# Fitting a nanobody to a CheX-like protein

The surface this nanobody covers is largely helical, with a patch of hydrophobic side chains bordered by acidic residues and asparagines. It belongs to a chemotaxis phosphatase CheX-like domain-containing protein from Actinomycetota. Every structure and every verdict on binding here is computed, not measured.

Target sequence: MRTGALRPEEGQMQTGELTYGAAPEMVAELVSLAWSTFVGSEIGRVDDEVATTDVMCSSISIHGPWSATLLLYCQQQVATASTASVLGMDPAEVEQGDVRDIMGELANIIGGNLKGAVSDDNAAWKLSLPVVSDGMQTVPGSKLTTQLAFIGPWGLIGCQIREHE

Starting nanobody: QVQLQESGGGLVQPGGSLRLSCAASGTFYGLANMGWYRQAPGKERELVASIIIDKYKKYAESVEGRFTISRDNVKNTLYLQMNSLKPEDTAMYYCRDEMSKSWGQGTQVTVSS

Backbone model:
Amino acid sequence: MRTGALRPEEGQMQTGELTYGAAPEMVAELVSLAWSTFVGSEIGRVDDEVATTDVMCSSISIHGPWSATLLLYCQQQVATASTASVLGMDPAEVEQGDVRDIMGELANIIGGNLKGAVSDDNAAWKLSLPVVSDGMQTVPGSKLTTQLAFIGPWGLIGCQIREHE
Amino acid sequence: QVQLQESGGGLVQPGGSLRLSCAASGTFYGLANMGWYRQAPGKERELVASIIIDKYKKYAESVEGRFTISRDNVKNTLYLQMNSLKPEDTAMYYCRDEMSKSWGQGTQVTVSS
């Protein structure tokens, strides 16, 4: 029960009370998939801390028996370059509105796939609209349960899962 | 698995109009990056129009000004409005989800007098 994990005999894994949730590895795969399929670039998981200053942040929330907010963030240059790649534009011609559109759609893609992966037909599940900000977002009343970092061709990308209490 | 089904093709006279539809299922992220392609007999499949989100649209030069791509995320449906049709527009038309690389089965458009 404990392959690759630290938890002792009572667990391996999840208790009988845990029926829903998102494994960090699955979240990481969904982020990488969004970059490869929508942005058109490969990103790799790293252990670095991603700066939260001078960032664009997009978030999206899942509501159901398990409720959480996914935050996706990166520095302005990474967001701009990713947007330029999606739209086939020179990065110098990308406008801030384009960056907000594409960062929001990235959150929608990752959040939609995450909702699909964690949900079942036995409960009501909802996905919010994405929220995009200049600067890191806070999610009051939540607990950070997953913190991921990735390196791509233009810099670092951060992703958090914050579970609602 | 993303599944796509086109409809709305048919026989039409030159100068006429058709609206193609592509119903999508099996996606949790909607129609983020979609395209319409066409293939005439004996020719390679070619991109006709693409759309990212509801805003970023591109067209082949041969159809620009005559065709309009759009989508309805509530119905999960992609559209191609084709106006001022010409015999050279005759082809099998396919929708594609560019993220999953999934294709529909196609709908035939025939423009002939």

Numbering is sequential along each chain, with no antibody scheme. Mutations are always in the nanobody, and the residues they contact are the target's. Each candidate is built on, and compared with, the working design, meaning the best so far.

## Candidate 1

In CDR1, Tyr29 packs against the target's Ile109 and Asn113 and makes a backbone hydrogen bond to Asn108, while Ala32 touches Phe38, Glu105 and Ile109. Is predicted binding lower or higher after Tyr29→Val and Ala32→Leu?

Much lower. No reliable pose emerges. Losing the ring or crowding the space around alanine could each be responsible.

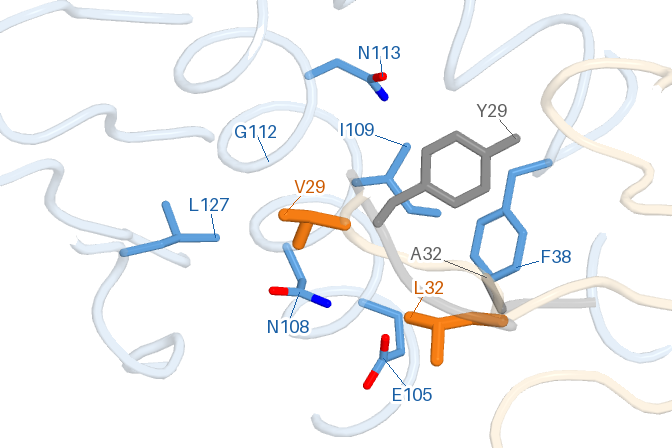
Tyr29→Val and Ala32→Leu near the target's Phe38, Glu105, Asn108 and Ile109, with old side chains gray, new ones orange and target residues blue. Throughout, dashed lines are the polar contacts of just the one model drawn; the description keeps to bonds found in a majority of the models.

## Candidate 2

Phe28 lies against the target's Gly112 and Gly116, and Ala32 against Phe38, Glu105 and Ile109. Would Phe28→Pro with Ala32→Pro be expected to raise or lower binding?

Raise it, most likely, and this becomes the working design. Pro28 rests on Gly112 and Asn113, and Pro32 keeps alanine's partners. Proline restricts the backbone, so the pair may hold CDR1 in a suitable shape, though neither can be credited alone.

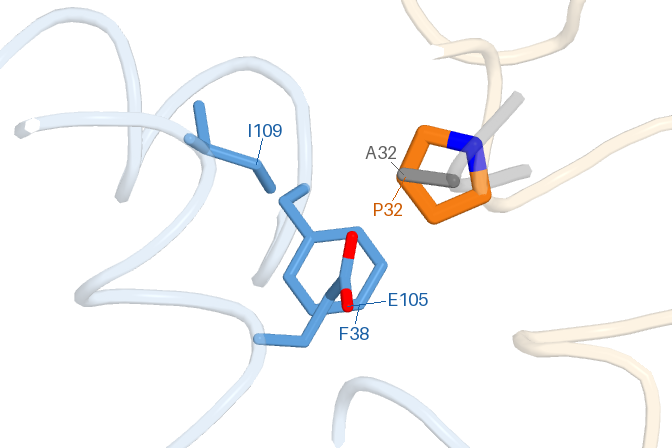
Ala32→Pro beside the target's Phe38, Glu105 and Ile109.

## Candidate 3

Tyr29 contacts the target's Asn108, Ile109 and Asn113. A colleague expects Tyr29→Trp to bind more poorly than the working design. Do the predictions agree?

Yes, by a wide margin. Trp29 packs on Gly112 and Asn113, losing both Ile109 and the hydrogen bond to Asn108, although the nanobody's Asn33 gains packing on Phe38. The larger ring apparently cannot settle where tyrosine does.

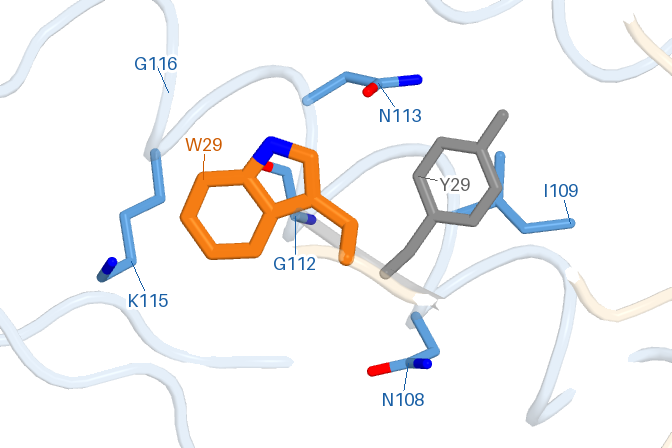
Tyr29→Trp with the target's Asn108, Ile109, Gly112 and Asn113.

## Candidate 4

In CDR2, Lys55 forms a salt bridge with the target's Asp101. Tyr56 packs on Leu87, Asp98 and Asp101 and hydrogen-bonds to both aspartates. Is a variant with Lys55→Arg and Tyr56→Phe predicted to bind more tightly?

No, far more weakly. Arg55 forms salt bridges with both aspartates, but Phe56 retains only packing on Leu87 and Asp98. The missing hydroxyl is a plausible cause, though arginine may share the blame.

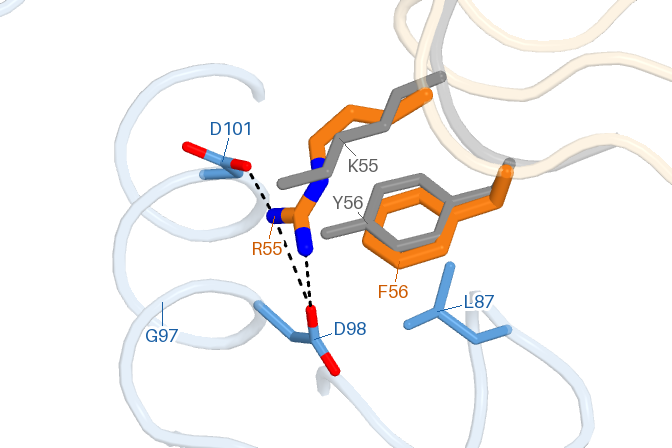
Lys55→Arg and Tyr56→Phe near the target's Leu87, Asp98 and Asp101.

## Candidate 5

Pro28 sits on the target's Gly112 and Asn113, and Tyr56 on Leu87, Asp98 and Asp101. Assume Pro28→Ala and Tyr56→Trp are introduced. Is binding predicted to drop?

Yes, steeply, and the variant cannot be placed with confidence. Tryptophan is bulkier and lacks tyrosine's hydroxyl, while alanine loosens the loop. Either could matter.

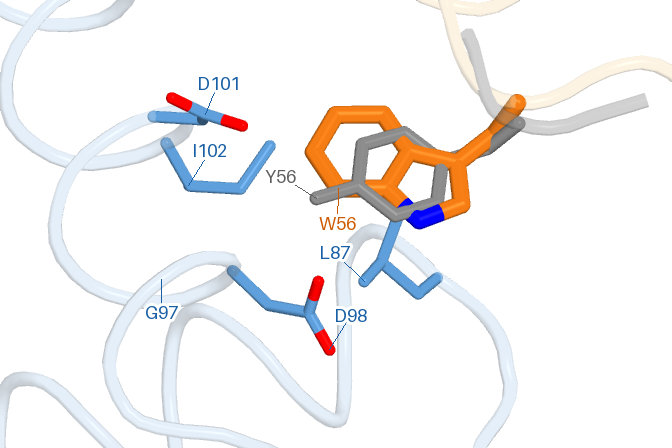
Tyr56→Trp with the target's Leu87, Asp98 and Asp101.

## Candidate 6

Tyr29 meets the target's Asn108, Ile109 and Asn113, while Ile52 in CDR2 nestles against Phe38, Val86 and Leu87. Do Tyr29→Leu and Ile52→Asn make a weaker or stronger predicted partner?

Much weaker, it appears, with no dependable binding geometry. A polar amide is probably a poor match for three hydrophobic neighbours, and the ring at position 29 disappears too.

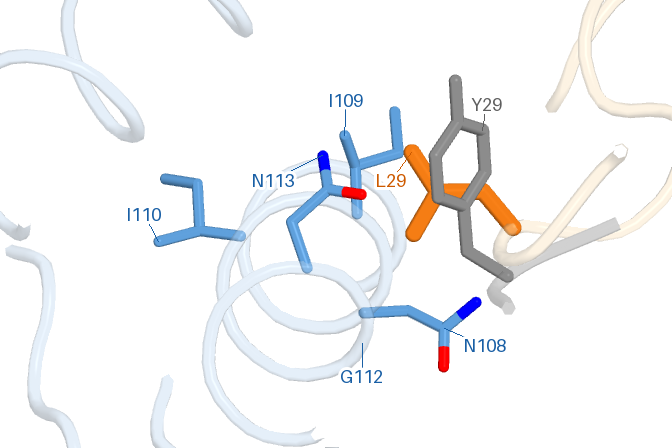
Tyr29→Leu, laid onto the earlier design's pose, near the target's Asn108, Ile109 and Asn113.

## Candidate 7

In the working design, Asn33 of CDR1 only grazes the target's Phe38. Is predicted binding lower or higher after Asn33→Lys?

Higher, and the working design adopts the mutation. Lys33 packs on Phe38 and hydrogen-bonds to its backbone. Lysine's reach probably explains the gain, since its carbon chain can lie along a hydrophobic residue while its amine finds a carbonyl.

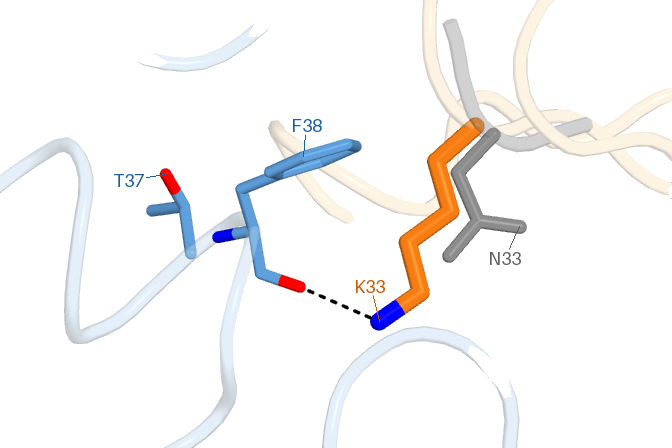
Asn33→Lys beside the target's Thr37 and Phe38.

## Candidate 8

Lys58 in CDR2 hydrogen-bonds to the backbone of the target's Leu87, while Ser100 in CDR3 has no lasting contact. Would Lys58→Tyr with Ser100→Thr be expected to raise or lower binding?

Raise it, most likely, so both mutations are carried forward. Neither new residue holds a steady contact with the target, and the hydrogen bond is gone. The contacts do not explain this gain.

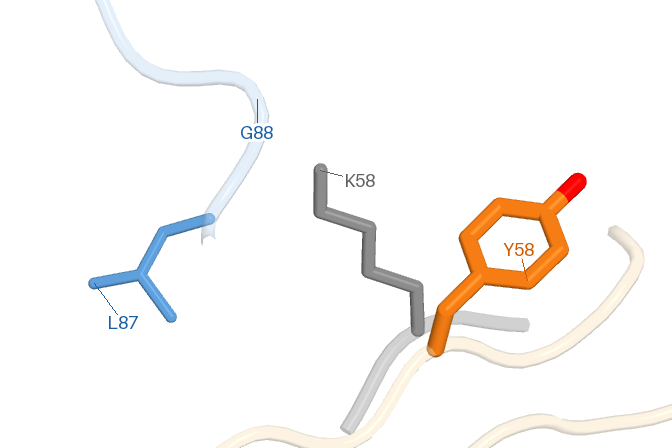
Lys58→Tyr near the target's Leu87 and Gly88.

## Candidate 9

Pro32 touches the target's Phe38, Glu105 and Ile109, and Ile53 in CDR2 packs on Asp101 and Glu105. Is a colleague right to expect poorer binding from Pro32→Trp with Ile53→Val?

Yes, the prediction is far poorer and yields no convincing pose. Tryptophan probably overfills a space that accommodates proline, although the shorter valine may also lose packing.

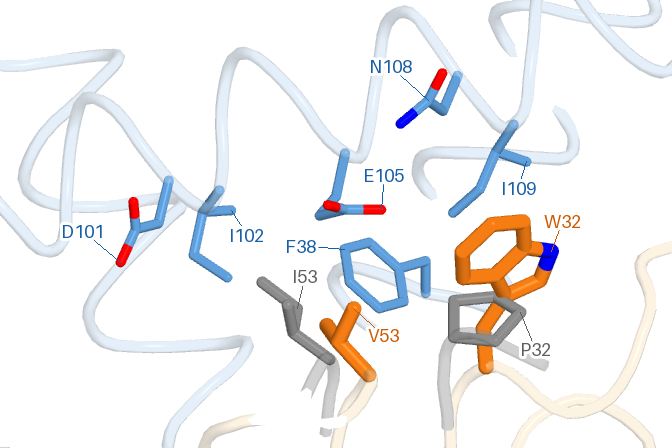
Pro32→Trp and Ile53→Val near the target's Phe38, Asp101, Glu105 and Ile109.

## Candidate 10

Pro28 contacts the target's Gly112 and Asn113, and Tyr29 contacts Asn108, Ile109 and Asn113. Is a variant with Pro28→Val and Tyr29→Phe predicted to bind more tightly?

No, more weakly. Val28 makes no persistent contact, and Phe29 shifts to Gly112 and Asn113, giving up Ile109 and the bond to Asn108. Tryptophan shifts the same way, suggesting that an aromatic ring alone is not enough, though valine may contribute here.

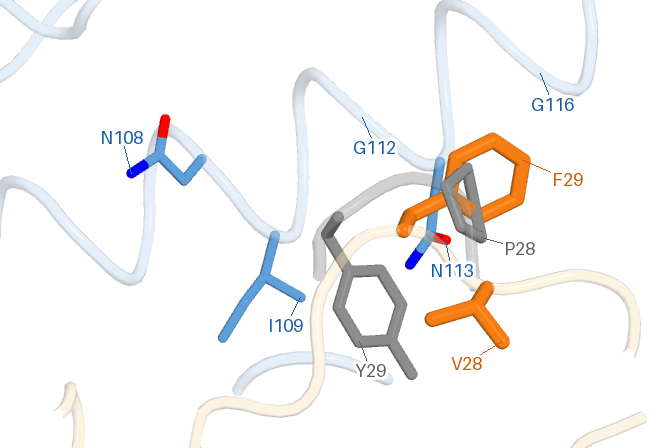
Pro28→Val and Tyr29→Phe with the target's Asn108, Ile109, Gly112 and Asn113.

## Candidate 11

Pro28 packs on the target's Gly112 and Asn113, and Lys33 grips Phe38. Assume Pro28→Phe and Lys33→Asn restore the starting residues. Is binding predicted to drop?

Yes, it is predicted to fall. Phe28 returns to Gly112 and Gly116, Asn33 hardly reaches Phe38, and the nanobody's Tyr29 loses its bond to Asn108. Giving up lysine's established advantage could account for this, so position 28's share is unclear.

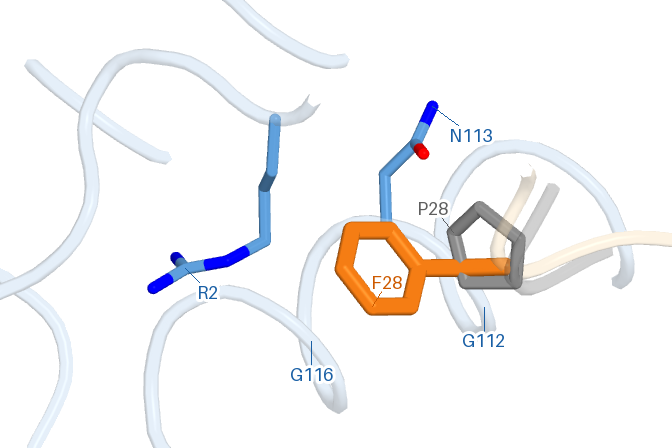
Pro28→Phe near the target's Gly112, Asn113 and Gly116.

## Candidate 12

Pro28 rests on the target's Gly112 and Asn113, and Pro32 on Phe38, Glu105 and Ile109. Do Pro28→Gly and Pro32→Glu make a weaker or stronger predicted partner?

Weaker, it appears. Gly28 has no stable contact. Glu32 packs on Ile109 and Glu105, bringing two negative charges together. The nanobody's Ile53 gains contact with Phe38, but its Tyr29 loses the bond to Asn108. Repulsion and a more flexible loop are both plausible causes.

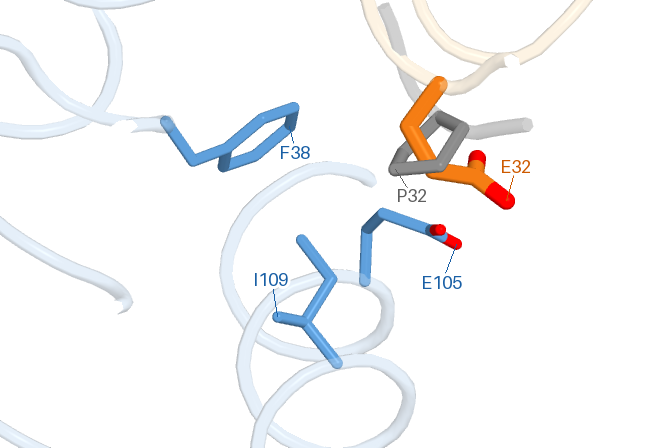
Pro32→Glu beside the target's Phe38, Glu105 and Ile109.

## Candidate 13

Pro32 packs on the target's Phe38, Glu105 and Ile109, and Lys55 pairs with Asp101. Is predicted binding lower or higher after Pro32→Ala and Lys55→Arg?

Much lower, although both new residues keep those contacts. The changes lie elsewhere: the nanobody's Pro28 trades its packing on Gly112 and Asn113 for a backbone hydrogen bond to Asn113, and its Tyr29 loses the bond to Asn108. This fits the idea that Pro32 shapes CDR1, but Arg55 also appears in candidate 4 and cannot be cleared.

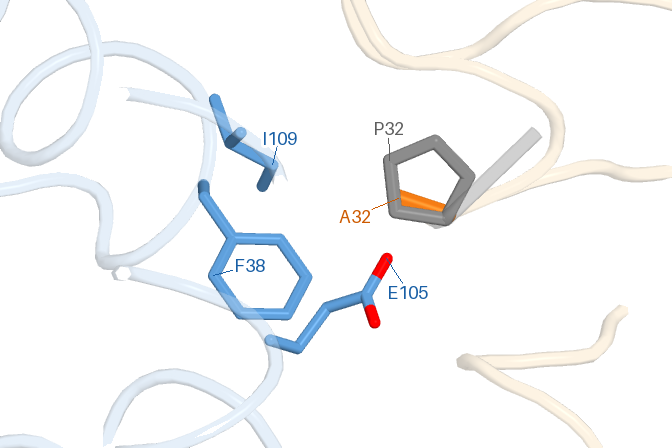
Pro32→Ala with the target's Phe38, Glu105 and Ile109.

## Candidate 14

Ile52 packs on the target's Phe38, Val86 and Leu87, and Met99 in CDR3 on Thr37, Phe38 and Ile109. Would Ile52→Asp with Met99→Glu be expected to raise or lower binding?

Lower it greatly, most likely, and no trustworthy pose results. Both mutations put a charge against largely hydrophobic surface, where shedding water is probably too costly.

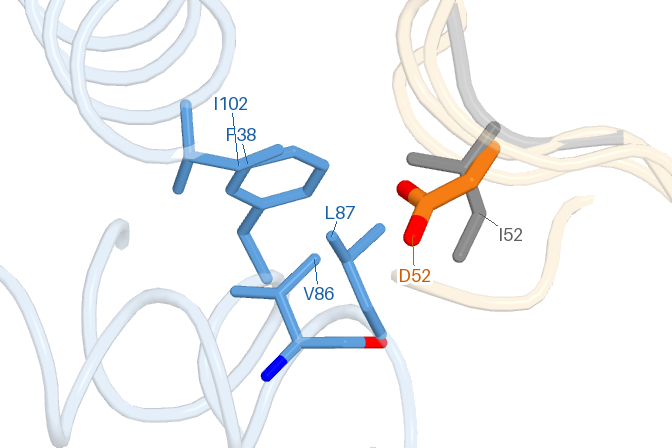
Ile52→Asp, laid onto the earlier design's pose, near the target's Phe38, Val86 and Leu87.

## Candidate 15

Pro32 lies against the target's Phe38, Glu105 and Ile109. A colleague thinks Pro32→Thr would bind more poorly. Do the predictions bear that out?

Yes, emphatically. Thr32 still packs on Phe38 and Glu105 and adds a hydrogen bond to Glu105, but it loses Ile109, and the nanobody's Lys33 stops packing on Phe38. This single mutation suggests that proline's fit and rigidity are worth more than an extra polar bond.

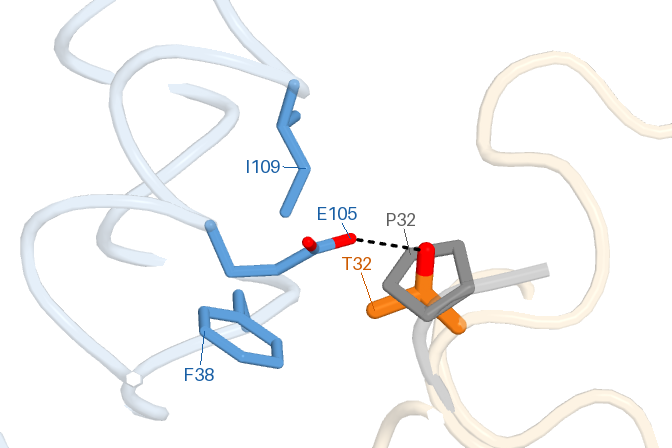
Pro32→Thr beside the target's Phe38, Glu105 and Ile109.

## Candidate 16

Lys33 packs on the target's Phe38 and bonds to its backbone, while the nanobody's Glu98 in CDR3 just brushes Thr37. Is a variant with Lys33→Asn and Glu98→Asn predicted to bind more tightly?

No, far more weakly. Neither asparagine keeps a steady contact, and the nanobody's Tyr29 loses its bond to Asn108. Removing lysine probably explains part of the loss; the effect of replacing Glu98 is not isolated.

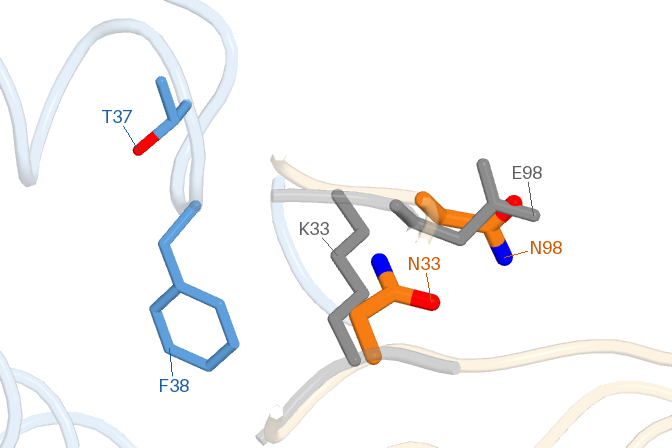
Lys33→Asn and Glu98→Asn near the target's Thr37 and Phe38.

## Candidate 17

Pro28 touches the target's Gly112 and Asn113, and Pro32 touches Phe38, Glu105 and Ile109. Assume Pro28→Thr and Pro32→Phe are introduced. Is binding predicted to drop?

Yes, sharply, and the modelled pose is unreliable. Both prolines are gone, and phenylalanine may crowd position 32, as leucine and tryptophan may in the earlier paired mutations.

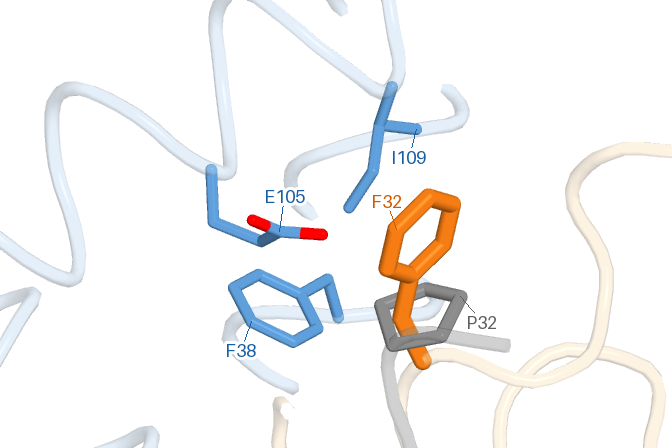
Pro32→Phe with the target's Phe38, Glu105 and Ile109.

## The resulting design

Candidate 8 is the best overall, carrying Phe28→Pro, Ala32→Pro, Asn33→Lys, Lys58→Tyr and Ser100→Thr. It is predicted to bind far better than the starting nanobody, with a confidently modelled interface.

Its sequence: QVQLQESGGGLVQPGGSLRLSCAASGTPYGLPKMGWYRQAPGKERELVASIIIDKYKYYAESVEGRFTISRDNVKNTLYLQMNSLKPEDTAMYYCRDEMTKSWGQGTQVTVSS

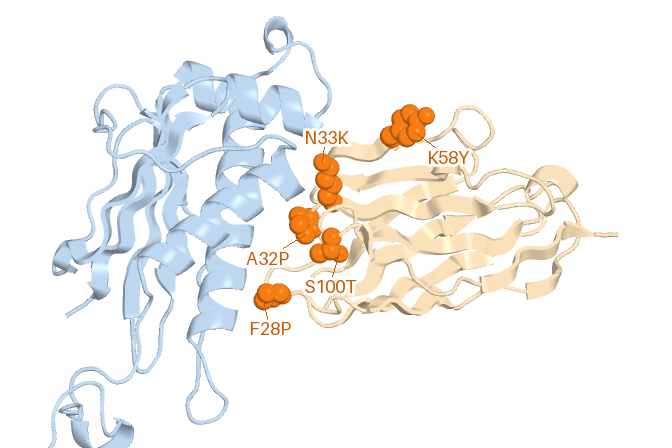
The whole final complex, with the target pale blue, the nanobody pale orange and side chains that differ from the start as orange spheres.

## What this target wants from a binder

The predictions favor covering the target's hydrophobic Phe38, Val86, Leu87 and Ile109 with compact or aliphatic side chains: the nanobody's Pro32, Ile52 and Met99. They also favor Lys33, long enough to pack on Phe38 and bond to its backbone, and Tyr29, which reaches Asn108, Ile109 and Asn113. Single mutations support the choices at 29, 32 and 33, while the evidence elsewhere comes from pairs.

Along the target's acidic edge, the favored arrangement has Ile53 packing on Asp101 and Glu105, Lys55 pairing its charge with Asp101, and Tyr56 offering a hydroxyl to Asp98 and Asp101. The nanobody's Pro28 covers the target's Gly112 and Asn113, while its Tyr58 and Thr100 help as a pair for no evident reason.

The predictions argue against bulky, polar or acidic residues at nanobody position 32, polar or acidic replacements at 52 and 99, and swapping either interface tyrosine for another aromatic. An added hydrogen bond or salt bridge is not favored when it comes at the cost of the existing fit.